Student: The target is a bacterial peptidyl-prolyl cis-trans isomerase, and the site spans strands, neighboring loops and a little helix.

Its sequence is: MVVPTTPAPTSMEVADLIKGTGTVLKTGDKFTAQYVLADYASHNDLQSSWSQGGFSATLSTGNLIAGWVKGLPGMKVGGRRELIIPPSLAYGAAGQSGIPGNDTLVFIVDLLKIG

The starting antibody Fv is: VH: EVQLQQSGAELVKPGASVKLSCTASGFSITDFYMHWVKQRPEQGLEWIGRIDAEDGETKYDPKFQGKATITADTSSNTAYLQLSSLTSEDTAVYYCARFFQDDYWGQGTTLTVSS VL: DIVLTQSQKFMSTSVGDRVSVTCKASQNTYFISAWYQQKPGQSPKALIYSQTNRASGVPDRFTGSGSGTDFTLTISNVQSEDLAEYFCQQVGTKRDTFGGGTKLEIK

Structure prediction before any mutation:
């Protein structure tokens, strides 16, 4: 059994896992994505869009956590990006329903569509 | 259609270096990450690393850091794997691959390191 | 780092059978992104991507499934041409993206 104890990063980390080939996502765009959200420390699932057929939003402050608004631009349709988001760019000390306060989050985001 | 054509078999002496090539047709290597994978008899598949040929960014498995250098030439649509300081442990079949929804693999290049 | 373990290195079956190849991740990964078939003397060929999607030209008898740390490639109605080694893969943030392989023998 492997139990990783790597400390959470203090700044957001972004890594492309699959390079897309389609239209480039820009701040302010409407988009559709699939995502999985896990707790960094425990690696346990917190949320997923996969059972709902996707998640659509506008990529802007006020609609999404700052980590998404800062980390998703530049994705191309068909791409997959991992975001490791410190609480300051997510839900902070307060947390949210199902997400503890001061939690570092791991998102894996597949960009399906822009517009 | 999509094809990945790899260079021919190599027989080299310990301590030498070798550069293997992988030429793509049916797509541009600037549109997808190009990956390299090692396979030894009875050992399964080992991911070496990948390159984004658009900007030259590479990532490597730490096991291959310092051993492998991945480059690309966009004008010839070709990715390269250079292996340095060869030992008998480097004797293997080396594959290039494009890992995107439909994955494609080259035919493999056999490298033999023998005194 | 995430390790993918295929606990059965060898499996033996007969034409017409149903067989399941398993892959276990060392921690919850959400994504076993691919399953590959490698026939003797050939390069790997994609069977399943994104956990459940069959690659182009792959017969319906190949099915990917699983969740959490446990993932399965199921081959129903096994055919003689299914003699191969099968690998799971996860494209994560770290190295060690392949399982160790499972060789399927057909009696």
């Amino acid at each position: 059994m492997v139990v990783p104890t790597t400390p959470a990063p203090t700044s957001m980390e972004v890594a492309d896992l699959i390079k897309g080939t389609g239209t480039v996502l820009k701040t302010g765009d409407k988009f559709t994505a699939q995502y999985v959200l896990a707790d960094y420390a425990s690696h346990n699932d917190l949320q997923s869009s996969w059972s709902q057929g996707g998640f659509s939003a506008t990529l802007s402050t006020g609609n999404l956590i700052a980590g998404w608004v800062k980390g998703l631009p530049g994705m191309k349709v068909g791409g997959r990006r991992e975001l490791i988001i410190p609480p300051s760019l997510a839900y902070g000390a307060a947390g949210q329903s199902g997400i503890p306060g001061n939690d570092t989050l791991v998102f894996i985001v597949d960009l399906l569509k822009i517009g | 259609e999509v094809q990945l054509q790899q260079s021919g078999a190599e027989l080299v002496k310990p301590g030498a270096s070798v550069k293997l090539s992988c030429t793509a047709s049916g797509f541009s290597i600037t549109d997808f990450y190009m990956h390299w994978v090692k396979q030894r008899p009875e050992q399964g598949l080992e991911w070496i690393g990948r390159i984004d040929a658009e900007d030259g960014e590479t990532k490597y498995d730490p096991k291959f850091q310092g051993k492998a250098t991945i480059t690309a030439d966009t004008s010839s649509n070709t990715a390269y794997l250079q292996l340095s300081s060869l030992t008998s442990e480097d004797t293997a079949v080396y594959y290039c691959a494009r890992f995107f929804q439909d994955d494609y693999w080259g035919q493999g290049t056999t490298l033999t390191v023998s005194s | 780092d995430i390790v993918l373990t295929q606990s059965q290195k060898f499996m033996s079956t007969s034409v017409g059978d149903r067989v399941s190849v398993t892959c276990k991740a060392s921690q919850n990964t959400y994504f076993i992104s691919a399953w590959y078939q490698q026939k003797p003397g050939q390069s790997p060929k994609a069977l399943i991507y994104s956990q459940t999607n069959r690659a182009s030209g792959v017969p319906d008898r190949f099915t990917g499934s699983g969740s959490g740390t446990d993932f399965t490639l199921t081959i129903s109605n096994v055919q003689s041409e299914d003699l191969a080694e099968y690998f799971c893969q996860q494209v994560g943030t770290k190295r060690d993206t392949f399982g160790g392989g499972t060789k399927l023998e057909i009696k």

Tutor: Every structure and binding effect here is computed rather than measured. Numbering runs sequentially along each chain. The starting design has no reliable pose, so its contacts are unknown.

Student: Round one makes heavy-chain Thr30Ile and Phe100Ile, in CDR-H1 and CDR-H3. Claim: this variant binds better than the start. Agree or disagree?

Tutor: Disagree; it is predicted to bind worse. Its placement is too uncertain to explain why.

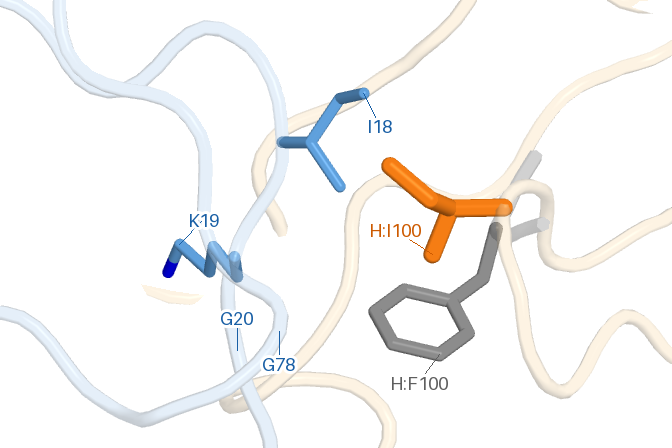
Heavy-chain Phe100Ile, old side chain gray and new orange, with target Ile18, Lys19, Gly20 and Gly78 in blue. Dashes in these pictures mark polar contacts in a single prediction; the text follows the consensus of the predictions, so the two can differ.

Student: How does heavy-chain Asp52Tyr, in CDR-H2, stack up against the start?

Tutor: Behind it in predicted binding. An aromatic ring replaces a negative charge, and the pose remains unresolved.

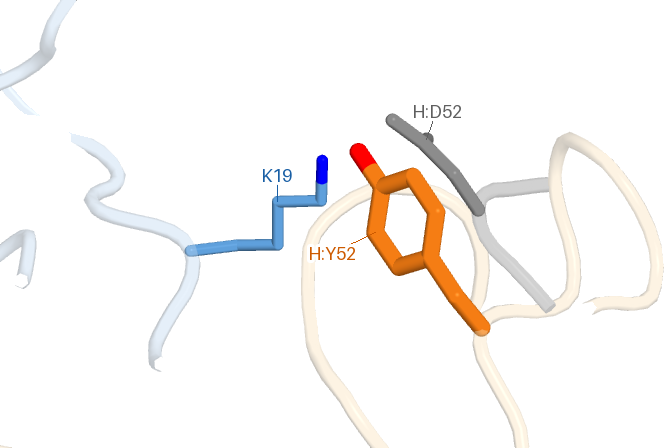
Heavy-chain Asp52Tyr with target Lys19.

Student: Classify heavy-chain Arg50Asn and Asp52Glu plus light-chain Gly92Lys, in CDR-L3: enhancing, neutral or detrimental?

Tutor: Detrimental to computed affinity, again without trustworthy contacts.

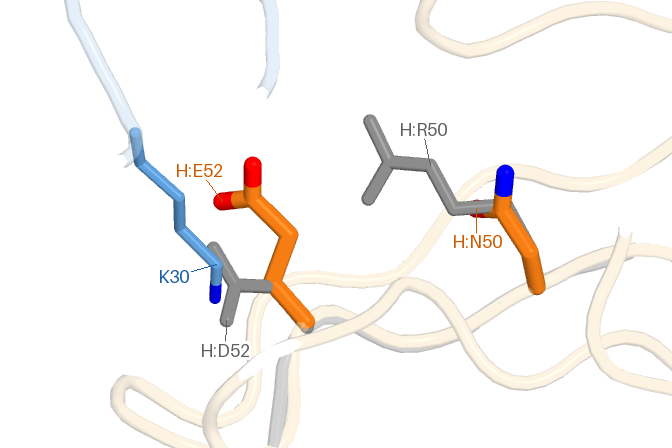
Heavy-chain Asp52Glu and Arg50Asn with target Lys30, the old binder overlaid on the new pose.

Student: Are light-chain Phe31Tyr and Ala55Gln, in CDR-L1 and CDR-L2, predicted to strengthen or weaken binding?

Tutor: Predicted to weaken it. Both add polar groups, but I cannot place them against the target.

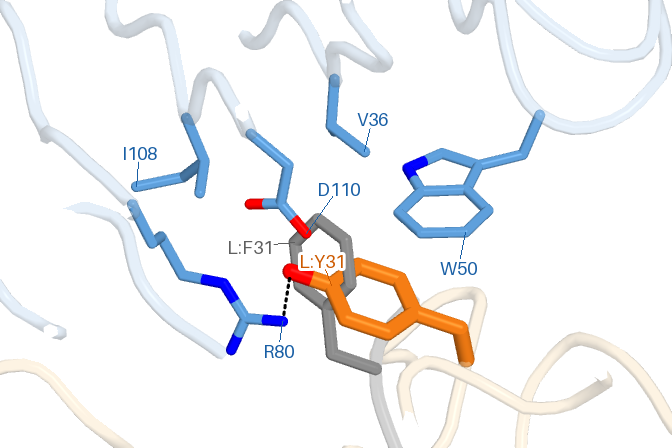
Light-chain Phe31Tyr, overlaid on the new pose, with target Val36, Trp50 and Arg80.

Student: What do heavy-chain Tyr33Gly and Arg50Lys do to affinity?

Tutor: They lower predicted affinity. A CDR-H1 ring disappears, though no dependable structure shows whether that is the cause.

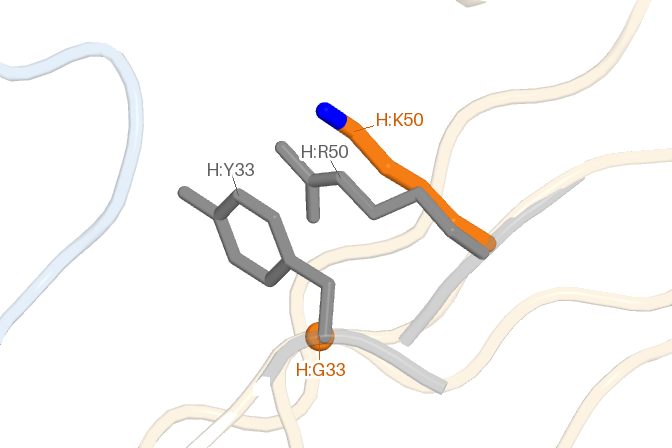
Heavy-chain Tyr33Gly and Arg50Lys, overlaid, with no target residue close enough to draw.

Student: Claim: heavy-chain Phe32Tyr and Tyr33Leu with light-chain Tyr30Phe make a better binder. Agree?

Tutor: Disagree; modelled binding is worse and the pose unsettled. The start remains the best design so far.

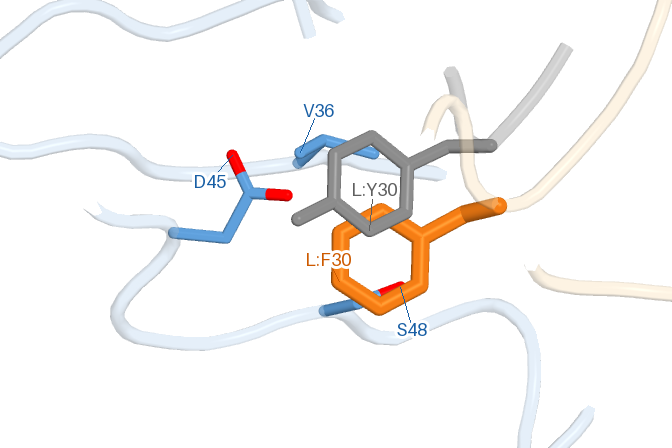
Light-chain Tyr30Phe, overlaid, with target Val36, Asp45 and Ser48.

Student: How does the variant with light-chain Ile32Tyr, in CDR-L1, and Thr93Ser and Lys94Arg, in CDR-L3, compare?

Tutor: Ahead in predicted binding, so all three carry forward. A credible pose emerges. Light-chain Tyr32 rests against target Ile18 and Arg80 and hydrogen-bonds to Asp110. Light-chain Arg94 meets target Pro4 and forms a salt bridge with Glu82, while light-chain Ser93 grazes target Leu17. Pairing with those acidic groups plausibly anchors the antibody, but no substitution earns the credit alone.

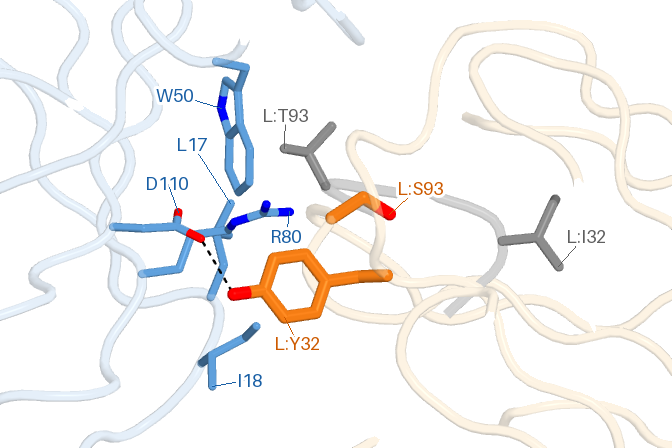
Light-chain Ile32Tyr and Thr93Ser, overlaid, with target Leu17, Ile18, Arg80 and Asp110.

Student: Light-chain Asp96, in CDR-L3, has no consistent target contact. Is Asp96Phe enhancing, neutral or detrimental?

Tutor: Strongly enhancing in the prediction, and it is kept. The ring only brushes target Leu17 and Ile18, but the antibody repositions. Heavy-chain Tyr33 gains packing against target Leu17, and light-chain Gln27 against target His43, whose backbone now hydrogen-bonds with light-chain Asn28. Light-chain Ile2 leaves target Val2, and light-chain Gly92 loses its backbone hydrogen bond to target Arg80. Removing a charge beside hydrophobic residues may allow better seating overall.

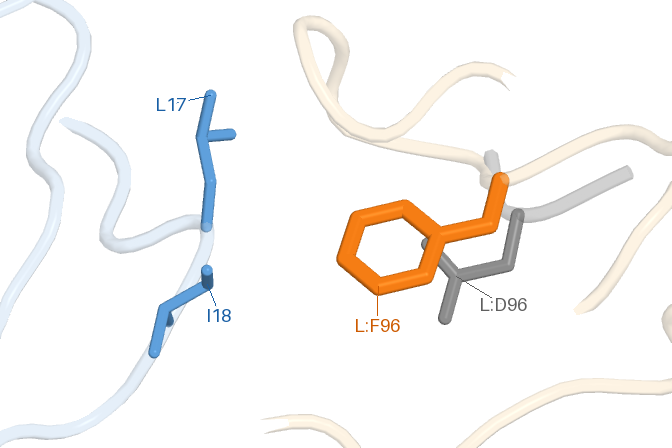
Light-chain Asp96Phe with target Leu17 and Ile18.

Student: Heavy-chain Phe32 skims target Lys19 and Thr21, heavy-chain Glu54 forms a salt bridge with that lysine, and light-chain Ser93 grazes target Leu17. Do Phe32Trp, Glu54Asp and Ser93Tyr there strengthen or weaken binding?

Tutor: They are predicted to weaken it greatly, and the pose becomes unreliable. Larger rings might crowd the interface, or the shorter acid might miss the lysine.

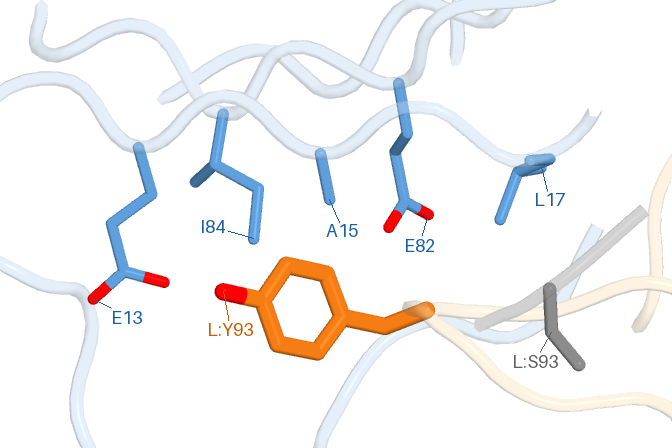
Light-chain Ser93Tyr with target Glu13, Ala15, Leu17, Glu82 and Ile84.

Student: Light-chain Phe31 lies against target Val36 and Trp50. What does Phe31Glu do to affinity?

Tutor: It sharply lowers computed affinity. Glutamate still reaches target Trp50 but loses Val36. This lone substitution suggests that the hydrophobic patch suits a ring much better than a carboxylate, which is costly to remove from water.

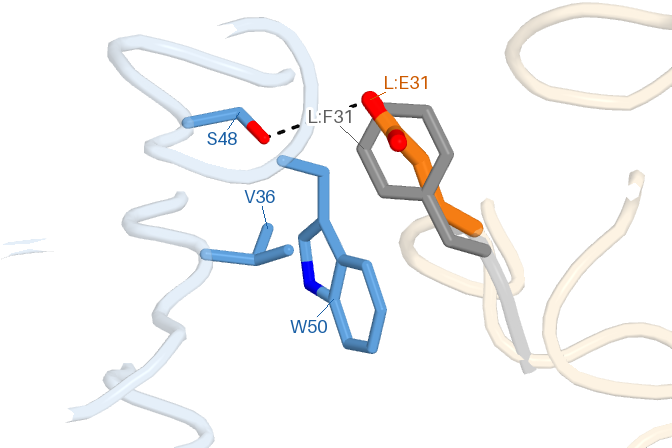
Light-chain Phe31Glu with target Val36, Ser48 and Trp50.

Student: Heavy-chain Arg50 and Phe99 lightly contact target Asp16 and Ile18, respectively. Light-chain Tyr32 now nestles among target Val36, Trp50, Arg80, Ile108 and Asp110, keeping its hydrogen bond. Claim: heavy-chain Arg50Tyr and Phe99Leu with light-chain Tyr32His improve binding. Agree?

Tutor: Disagree; predicted binding is far worse, with no dependable pose. Histidine may fill the tyrosine's space poorly, though either heavy-chain substitution could contribute.

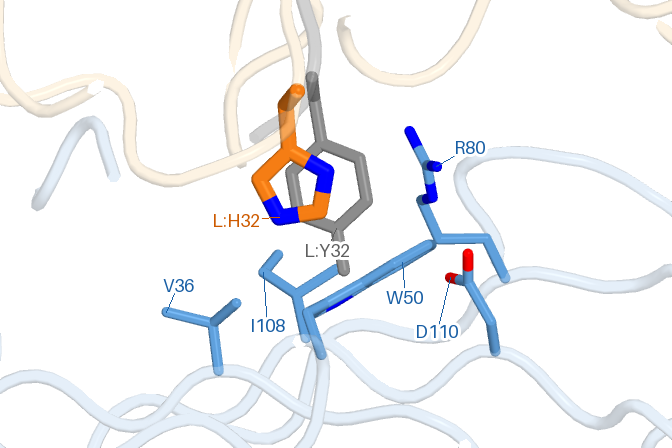
Light-chain Tyr32His with target Val36, Trp50, Arg80, Ile108 and Asp110.

Student: Light-chain Val91 hydrogen-bonds through its backbone to target Arg80, and heavy-chain Phe32 still skims target Lys19 and Thr21. How do light-chain Val91Leu and heavy-chain Phe32Tyr stack up against the best design so far?

Tutor: Ahead in modelled binding, and both stay. Heavy-chain Tyr32 settles against target Thr21, light-chain Leu91 keeps the backbone bond, and light-chain Phe96 now presses against target Leu17. Snugger packing probably helps. The same Phe32Tyr appears in round six's losing combination, so context may matter, and neither round isolates it.

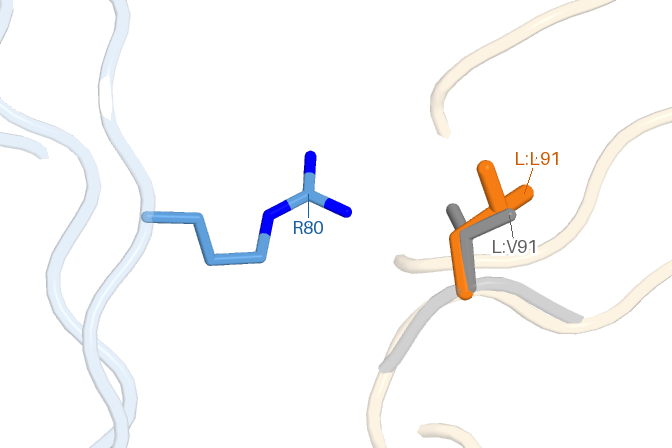
Light-chain Val91Leu with target Arg80.

Student: Heavy-chain Thr30 has a backbone hydrogen bond to target Lys19, heavy-chain Arg50 brushes target Asp16, and light-chain Tyr32 holds the same contacts. How would you classify Thr30Val, Arg50Leu and Tyr32Phe at those positions?

Tutor: Severely detrimental to predicted affinity. Heavy-chain Val30 retains the bond, while Leu50 makes no lasting contact. Light-chain Phe32 keeps most of the packing but loses target Asp110, and light-chain Phe96 loosens from target Leu17. The missing hydroxyl is a plausible cause, though not tested separately.

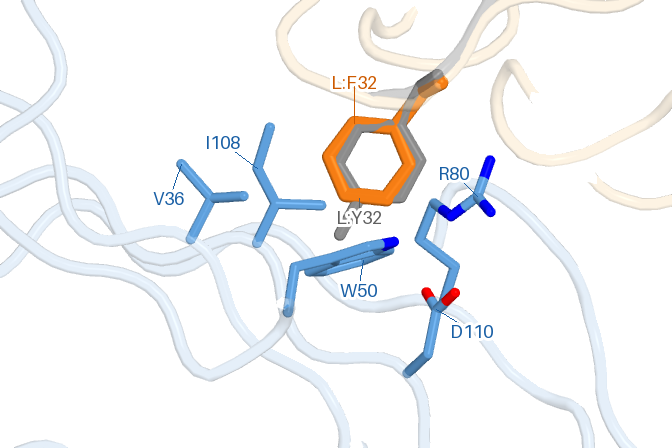
Light-chain Tyr32Phe with target Val36, Trp50, Arg80, Ile108 and Asp110.

Student: Heavy-chain Gln101, in CDR-H3, just reaches target Gly78. Does Gln101Lys strengthen or weaken binding?

Tutor: Neither; predicted binding stays about the same, and glutamine remains. Lysine finds no stable partner, suggesting that this marginal contact contributes little.

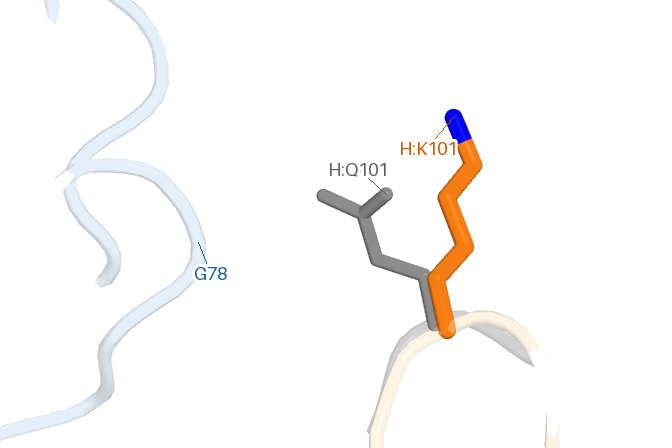
Heavy-chain Gln101Lys with target Gly78.

Student: Light-chain Tyr32 occupies its niche by target Asp110, light-chain Leu91 bonds to target Arg80, and light-chain Phe96 rests on target Leu17. What do Tyr32Ile, Leu91Ile and Phe96Trp do to affinity?

Tutor: They greatly lower expected affinity. Light-chain Ile32 retains only target Ile108. Light-chain Ile91 meets target Leu17 but lacks the backbone bond, and light-chain Trp96 merely grazes that leucine. Light-chain Arg94 also loses target Ala15. Losing the tyrosine's broad contact likely hurts, perhaps alongside disturbed CDR-L3 packing.

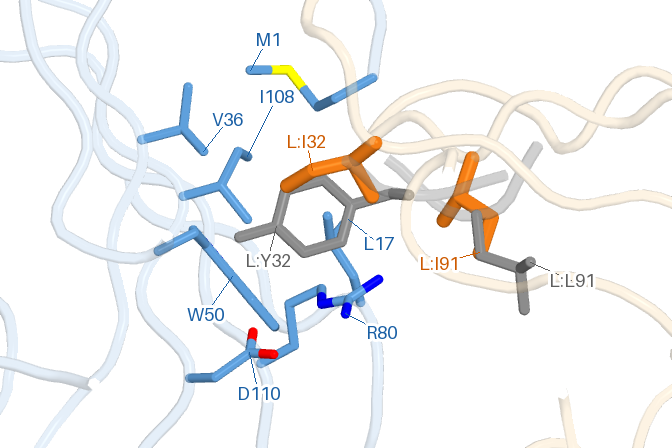
Light-chain Tyr32Ile and Leu91Ile with target residues including Leu17, Arg80, Ile108 and Asp110.

Student: Which design is best overall?

Tutor: Round twelve's, carrying heavy-chain Phe32Tyr and light-chain Ile32Tyr, Val91Leu, Thr93Ser, Lys94Arg and Asp96Phe. It is predicted to bind far better than the start, with moderate confidence in its interface.

Its sequence is: VH: EVQLQQSGAELVKPGASVKLSCTASGFSITDYYMHWVKQRPEQGLEWIGRIDAEDGETKYDPKFQGKATITADTSSNTAYLQLSSLTSEDTAVYYCARFFQDDYWGQGTTLTVSS VL: DIVLTQSQKFMSTSVGDRVSVTCKASQNTYFYSAWYQQKPGQSPKALIYSQTNRASGVPDRFTGSGSGTDFTLTISNVQSEDLAEYFCQQLGSRRFTFGGGTKLEIK

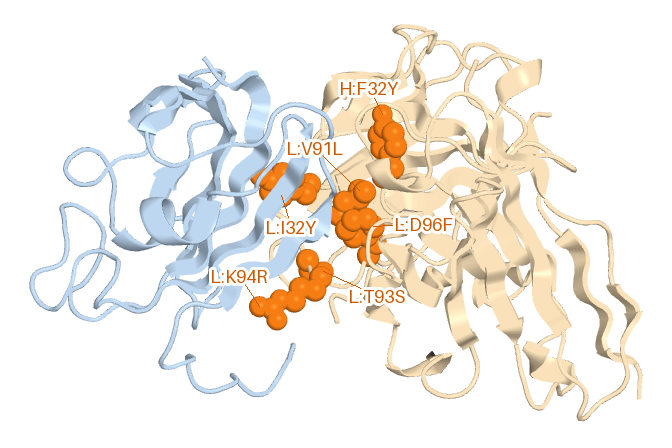
The final complex, target pale blue and binder pale orange, with substituted side chains as orange spheres.

Student: What does this target want from a binder?

Tutor: The predictions favor aromatic rings at light-chain positions 30 to 32, over target Val36, Trp50 and Ile108, with the tyrosine at 32 hydrogen-bonding to target Asp110. They also favor light-chain Phe96 against target Leu17, light-chain Arg94 paired with target Glu13 and Glu82, and light-chain Leu91 offering its backbone to target Arg80.

In the favored pose, heavy-chain Asp52 and Glu54 complement target Lys19, while the rings of heavy-chain Tyr32, Tyr33 and Phe100 cover target Thr21, Asp16 through Lys19, and Gly78.

The clearest things to avoid, judging by single substitutions, are acidic side chains at light-chain 31 or 96 and tyrosine at heavy-chain 52. Replacing light-chain Tyr32 or heavy-chain Arg50 also fares poorly in every prediction, though always alongside other substitutions.